The target was an HPt (histidine phosphotransfer) domain-containing protein from the yeast family Saccharomycetaceae. The site was a mostly helical surface, with a hydrophobic patch bordered by acidic residues.

Target sequence: MISNIPTEVIDWSILNEIISMDEDDPEFSKMLIRQYIEQVTTTFNDIGNELDTTKDLNKLNSLGHFLKGSSATLGLQRIAWVCERIQNLGKKRSAGLDEGTVKDDQYYLDLIREALKEAKVEFILAKKELHDYYKTDF

The binder was a nanobody of 118 residues, starting from this sequence: EVQLVESGGGVVQPGGSLRLSCAASGFTLFEYTMAWYRQAAGIERELIASIFFEFLRAYVDSVKGRFTISRDNSENTMYLQMNSLRAEDTGLYYCARLRFLAIKKTYWGQGTLVTVSS

Structure prediction before any mutation:
Amino acid sequence: MISNIPTEVIDWSILNEIISMDEDDPEFSKMLIRQYIEQVTTTFNDIGNELDTTKDLNKLNSLGHFLKGSSATLGLQRIAWVCERIQNLGKKRSAGLDEGTVKDDQYYLDLIREALKEAKVEFILAKKELHDYYKTDF
Amino acid sequence: EVQLVESGGGVVQPGGSLRLSCAASGFTLFEYTMAWYRQAAGIERELIASIFFEFLRAYVDSVKGRFTISRDNSENTMYLQMNSLRAEDTGLYYCARLRFLAIKKTYWGQGTLVTVSS
């Protein structure tokens, strides 16, 4: 399967639905975003620690799956796109239609480390857009 | 038909624990945003915890660290573990399936009463 990185940092059609829940529960969307940011920050650290210590690709797959799902739920589609790559690399699948060859663990670990850097950049960009919208720091 | 049935409420002393259950039928619980609300006497019902699909759990500050939302997909049941209970936690506790995206209606359970008293 071939996919292109989404061009928009935030899919506002998704995030606006979450924001509309504030009509029922004031401050709901901010509460959810703060929890997301906390959990993503922790998970980035967990991925980094895993890469530096145990190097368990199955664990990295699970952490990537968590980041992708959490990010997609809030419409943070660029983060979700990068985290899907982490998820796939943890299963020894790389970008492209068909590699035909499975590499050793270190090949995938190196690619996950690069994807983690990219995810952190996208996370900064998402926080900036959220700050600009809400007029508050997260 | 969508149904939500809460259970597990009761009388407990301050500092105690209770576990509430929300049995769901008519839909698959993990495909939706689910939440717990509570209503104290004379106050509007307030959101206290939510779970988005498999991944994201959120809590209001007053219960964070004391309450844990969870679910068991094989039993189609959501839980609220309440520890270190305080008198101000007294109230009627509801589970809800929240409106979100294509889901246009919030569904409510009937509520289960929690009383924290000496």

Residues are numbered sequentially along each chain, without an antibody numbering scheme. All structures and effects were computed rather than measured, with each outcome resting on a model's assessment of the predicted interface.

In the starting model, the binder's CDR2 lay against target residues including L32, Y36, F66 and T73, while CDR3 met the target between E17 and D24. Framework residues reached the target's D25, F28 and E38. Every swap was made in the binder, and each mutant was compared with the baseline, meaning the best design up to that point.

R57K changed a CDR2 arginine whose backbone formed a hydrogen bond with the target's Q39. The mutant's predicted grip was about as tight as before, and the baseline stayed. Lysine made the same bond, which is consistent with a contact that runs through the main chain and can survive an exchange of similar side chains.

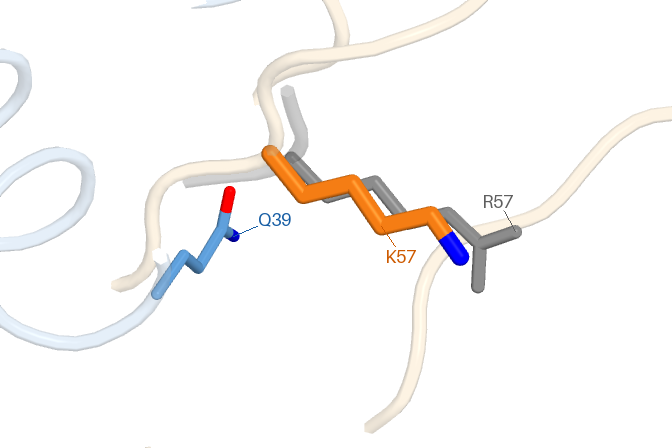
R57K beside target Q39, with the old side chain in gray, the new one in orange and target residues in blue. These views use one predicted model apiece and draw its polar contacts as dashes; a bond that most other predictions lack is treated as absent in the text.

S50E put a glutamate in place of a CDR2 serine that only grazed the target's F28 and M31. The prediction was that, if tested, it should come out far behind the baseline. The model could not place this mutant reliably, so its contacts were unknown. A longer, charged side chain probably fitted poorly beside two hydrophobic residues, where it would shed water without gaining a partner.

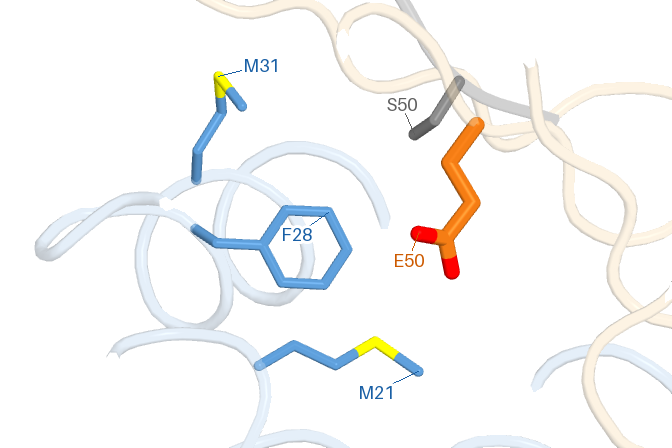
S50E with target residues M21, F28 and M31.

R99Y replaced a CDR3 arginine that formed salt bridges with the target's E23 and D24 and a hydrogen bond to the backbone of its S20. Relative to the baseline, the swap was predicted to be detrimental to binding. Tyrosine rested against target S20 and M21 and bonded to their backbones, but the salt bridges were gone, and binder L98 lost contact with target M21. The new contacts apparently could not make up for removing a positive charge from this acidic edge.

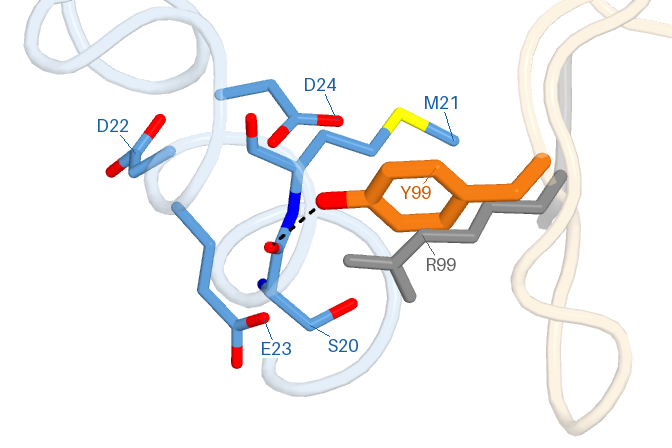
R99Y with the target stretch from S20 to D24.

L56V shortened a CDR2 leucine that nestled among the target's L32, Y36 and L74. With this swap, the binder was expected to grip the target less well. No dependable arrangement of the complex emerged. Valine is also hydrophobic, but it branches closer to the backbone and may have lacked the reach to fill the same space.

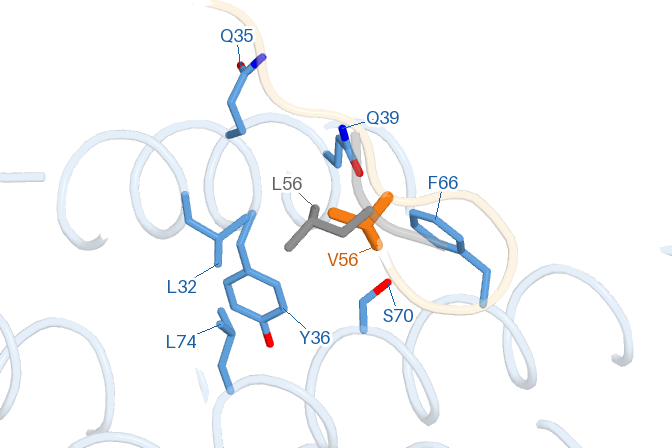
L56V laid onto the earlier design's pose, with target residues including L32, Y36 and L74.

F52A removed a CDR2 aromatic ring that lay against the target's L32 and T73. The modelled grip was looser than before. The binder's position was too uncertain to read contacts from, but a lone methyl group plausibly offered too little hydrophobic surface here.

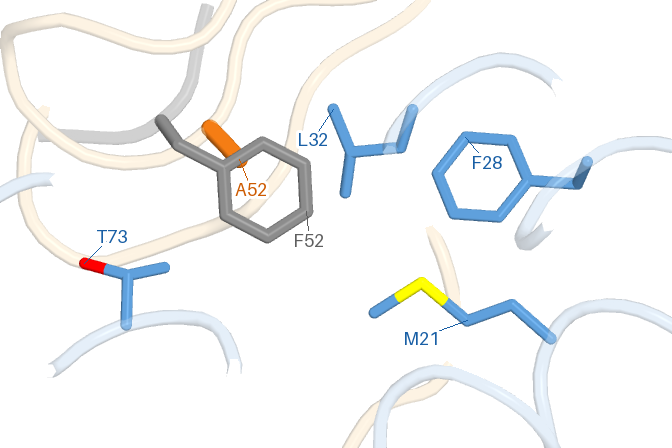
F52A with target residues M21, F28, L32 and T73.

L56Q introduced an amide where leucine had touched the target's L32, Y36 and L74. In a test, this mutant would be expected to fall far behind the baseline. It yielded no trustworthy structure. Glutamine is close to leucine in size, so the likely difficulty was its polarity in largely nonpolar surroundings.

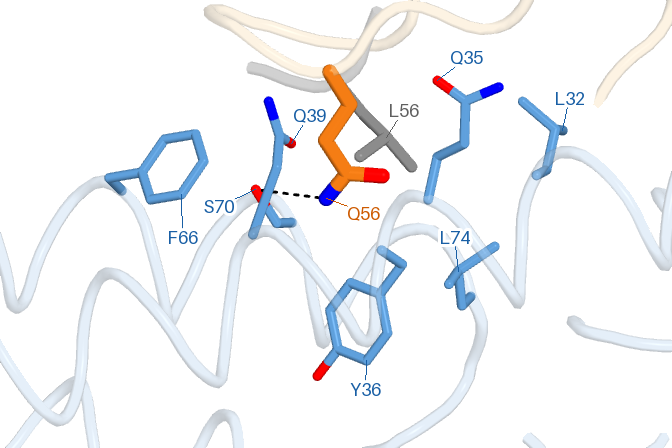
L56Q with target residues including L32, Y36, Q39 and L74.

L56W placed a large aromatic side chain at the same position, again replacing the leucine beside target L32, Y36 and L74. The computation marked it as likely to harm binding relative to the baseline. Its placement was also unresolved. Taken with valine and glutamine, the result suggested that this spot selected for shape as well as hydrophobicity.

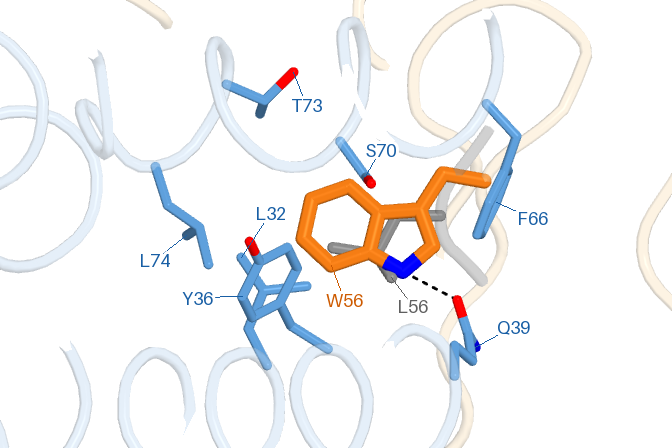
L56W with target residues including L32, Y36, F66 and L74.

R99W exchanged the arginine that paired with the target's E23 and D24 for tryptophan. With it, the binder was predicted to hold the target more weakly. The model settled on no clear binding geometry, but tryptophan, like tyrosine, cannot form salt bridges, which again pointed to the value of the charge.

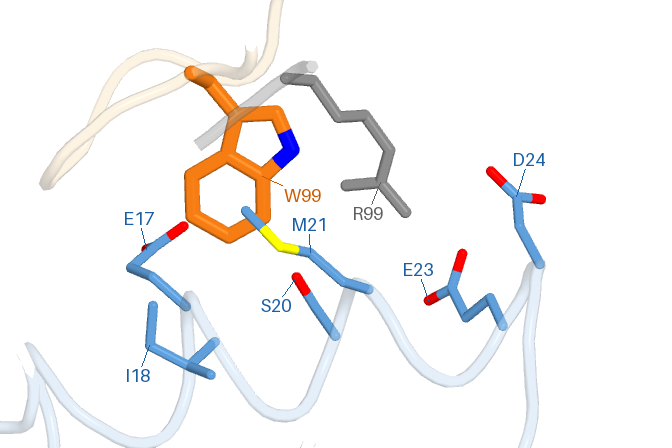
R99W with target residues including S20, M21, E23 and D24.

A58W enlarged a CDR2 alanine that sat against the target's M31, L32 and Q35. The predicted grip was far looser than before, so the starting design remained the baseline. No contacts could be assigned with confidence. The rigid double ring was probably more than the space against this helix could take.

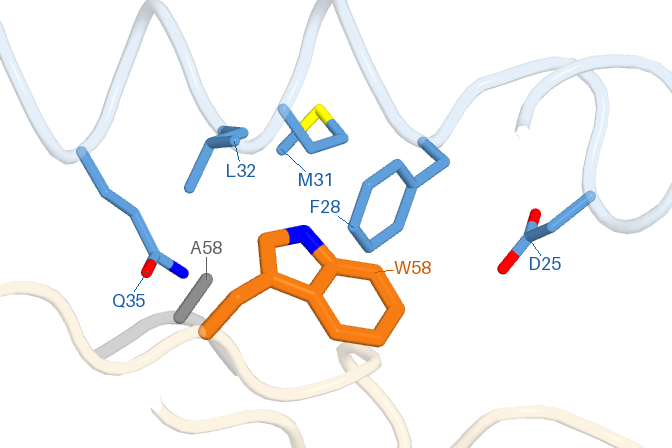
A58W with target residues including F28, M31, L32 and Q35.

F53G stripped the side chain from a CDR2 phenylalanine that leaned on the target's T73. If tested, it was predicted to finish far ahead of the baseline, and it became the new baseline. Glycine hardly reached target T73, which binder L56 now touched instead. Several contacts disappeared, including binder F55 with target S70 and binder L56 with target L32, so the contacts alone did not explain so large a gain. Losing the ring or adding backbone flexibility may have let the loop settle more comfortably.

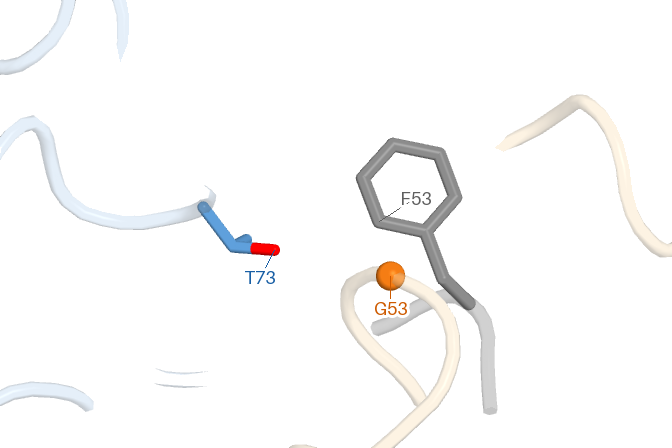
F53G beside target T73.

T33F, made on the baseline carrying F53G, replaced a CDR1 threonine that touched the target's M21. It was predicted to be roughly neutral for binding and was not kept. The new ring contacted target I18, M21, F28 and L32, but binder F52 lost the contacts it had in this baseline with the first three. One ring seemed simply to have taken over the other's surface, which shows why new contacts have to be weighed against losses nearby.

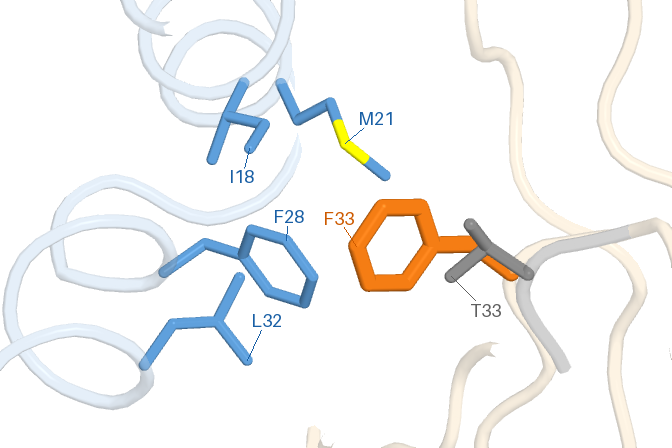
T33F with target residues I18, M21, F28 and L32.

R99Y was then made on the F53G baseline, where the arginine formed a salt bridge with the target's D24. With this swap, the modelled binder gripped the target far worse. Tyrosine lay against target S20 and E23 and made a backbone hydrogen bond to D24, but the salt bridge vanished, and the binder's framework Y37 lost its hold on target D25. Setbacks in two backgrounds strengthened the inference that this acidic stretch preferred a positive partner.

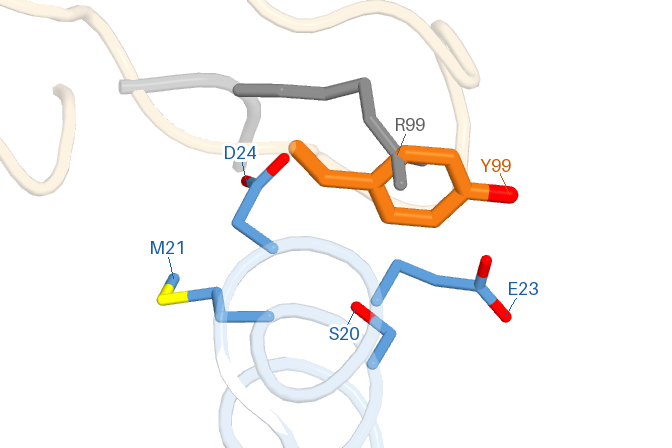
R99Y with target residues S20, M21, E23 and D24.

F52V trimmed the phenylalanine that, in this baseline, spanned the target's I18, M21, F28, L32 and T73. The computed grip was tighter than before, and F52V+F53G became the baseline. Valine kept only the contact with target L32, and binder F100 drew away from target I18 and M21. However, binder L56 gained target L32 and S70, and binder L101 gained target N16. Valine may have let its neighbours seat better while retaining more hydrophobic surface than alanine, although alanine had been tried only with F53 still present.

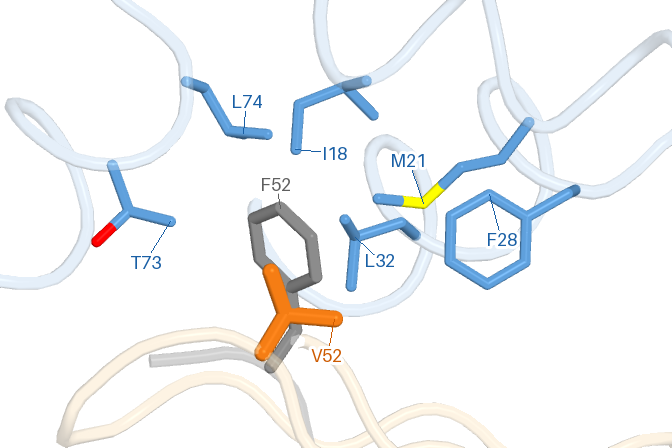
F52V with target residues including I18, M21, F28, L32 and T73.

L56E put a negative charge in place of the leucine, which now touched the target's L32, Y36, S70, T73 and L74. In a test, it would be expected to trail the baseline by a wide margin. Glutamate formed hydrogen bonds with target Q39 and S70 but gave up L32, Y36 and L74. Those bonds probably could not repay the lost hydrophobic packing and the cost of burying a charge.

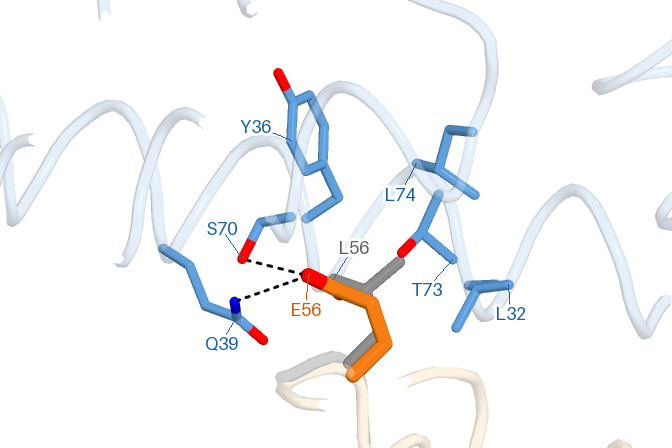
L56E with target residues L32, Y36, Q39, S70, T73 and L74.

R57W replaced an arginine that by now only brushed the target's Q35 and Q39. The prediction judged it likely to weaken binding relative to the baseline. Tryptophan reached target F66, but in CDR3, binder L98 lost target M21 and binder L101 lost its backbone hydrogen bond to target E17. Unlike the flexible lysine tried earlier, the bulky ring may have shifted the binder at the expense of another loop.

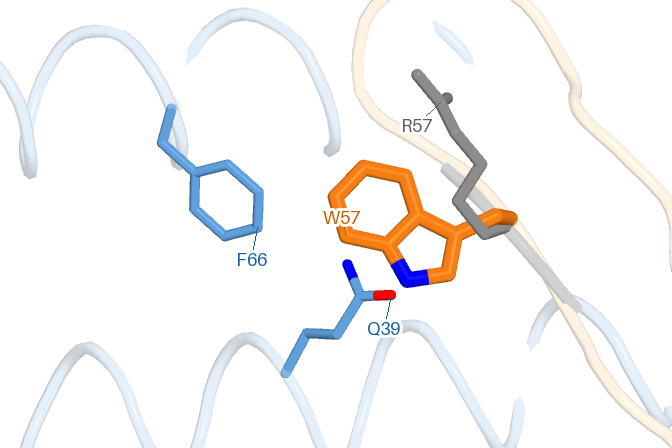
R57W with target residues Q39 and F66.

A58L lengthened the alanine, which in this baseline touched the target's M31 and L32. With it, the binder was predicted to grip the target better, and F52V+F53G+A58L became the baseline. Leucine kept both contacts and added target F28. It probably filled space that alanine had left empty, without the bulk that tryptophan had brought to the starting design.

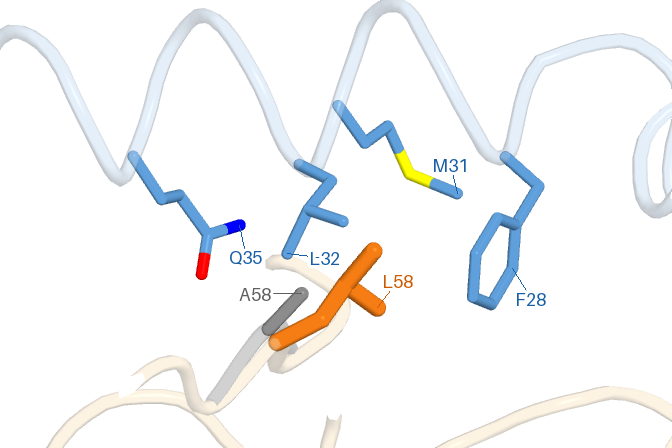
A58L with target residues F28, M31, L32 and Q35.

V52F restored phenylalanine where valine touched only the target's L32. The predicted grip was looser than before, so valine stayed. The ring regained target I18, M21, F28 and T73, and some contacts returned elsewhere. Meanwhile, binder T33, S50 and L56 lost their contacts with target M21, F28 and T73, respectively. The ring appeared to compete with its neighbours, so touching more of the target did not amount to a better fit.

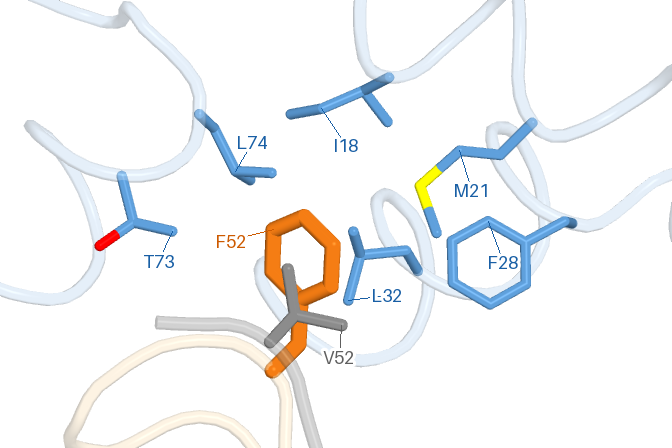
V52F with target residues including I18, M21, F28, L32 and T73.

F100H changed a CDR3 phenylalanine that by this stage only skimmed the target's E17 and S20. If tested, it was expected to come out about level with the baseline, and it was not carried forward. Histidine made the same faint contacts, suggesting that this side chain contributed little in this arrangement.

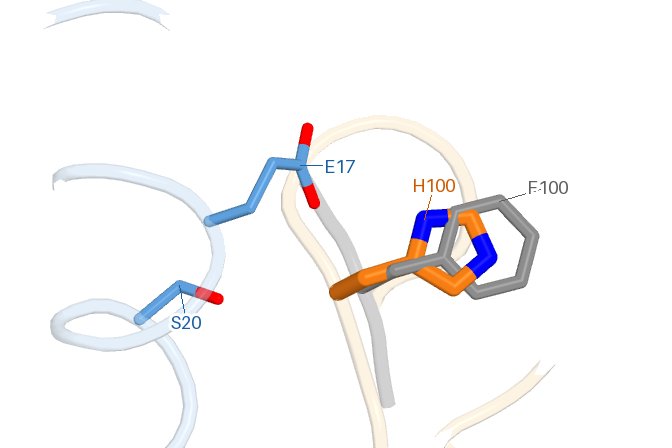
F100H with target residues E17 and S20.

The best design overall was F52V+F53G+A58L. Its predicted binding was far better than that of the starting design, and its interface was modelled with confidence.

Final sequence: EVQLVESGGGVVQPGGSLRLSCAASGFTLFEYTMAWYRQAAGIERELIASIVGEFLRLYVDSVKGRFTISRDNSENTMYLQMNSLRAEDTGLYYCARLRFLAIKKTYWGQGTLVTVSS

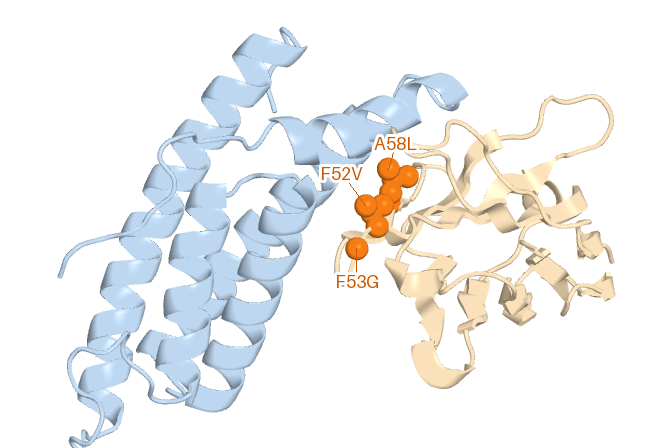
The whole final complex, with the target in pale blue, the binder in pale orange and the side chains that differ from the start as orange spheres.

For this target, the predictions favored a CDR2 that met the hydrophobic patch with moderately sized aliphatic side chains. Binder position 56 preferred leucine, set against target L32, Y36 and L74, over the shorter, larger, polar and charged alternatives tried. Position 58 did best with leucine against target F28, M31 and L32, and position 52 with valine beside target L32. At position 53, glycine was strongly preferred to phenylalanine.

At the acidic edge, the predictions favored arginine at binder position 99, paired with target E23 and D24. The final model also placed binder F55 against target H65, F66 and G69, binder L101 against target N16, E17 and S20, binder Y37 against target D25, and binder K64 in a salt bridge with target E38, although no swap probed those positions. Lysine at binder position 57, phenylalanine at 33 and histidine at 100 were tolerated without a predicted gain.

The binder changes that the predictions argued against were glutamate at 50 or 56, glutamine or valine at 56, tryptophan anywhere from 56 to 58, alanine or phenylalanine at 52, and aromatic replacements for R99. Overall, they favored a snug, uncrowded hydrophobic centre with a positive charge kept at the target's acidic edge.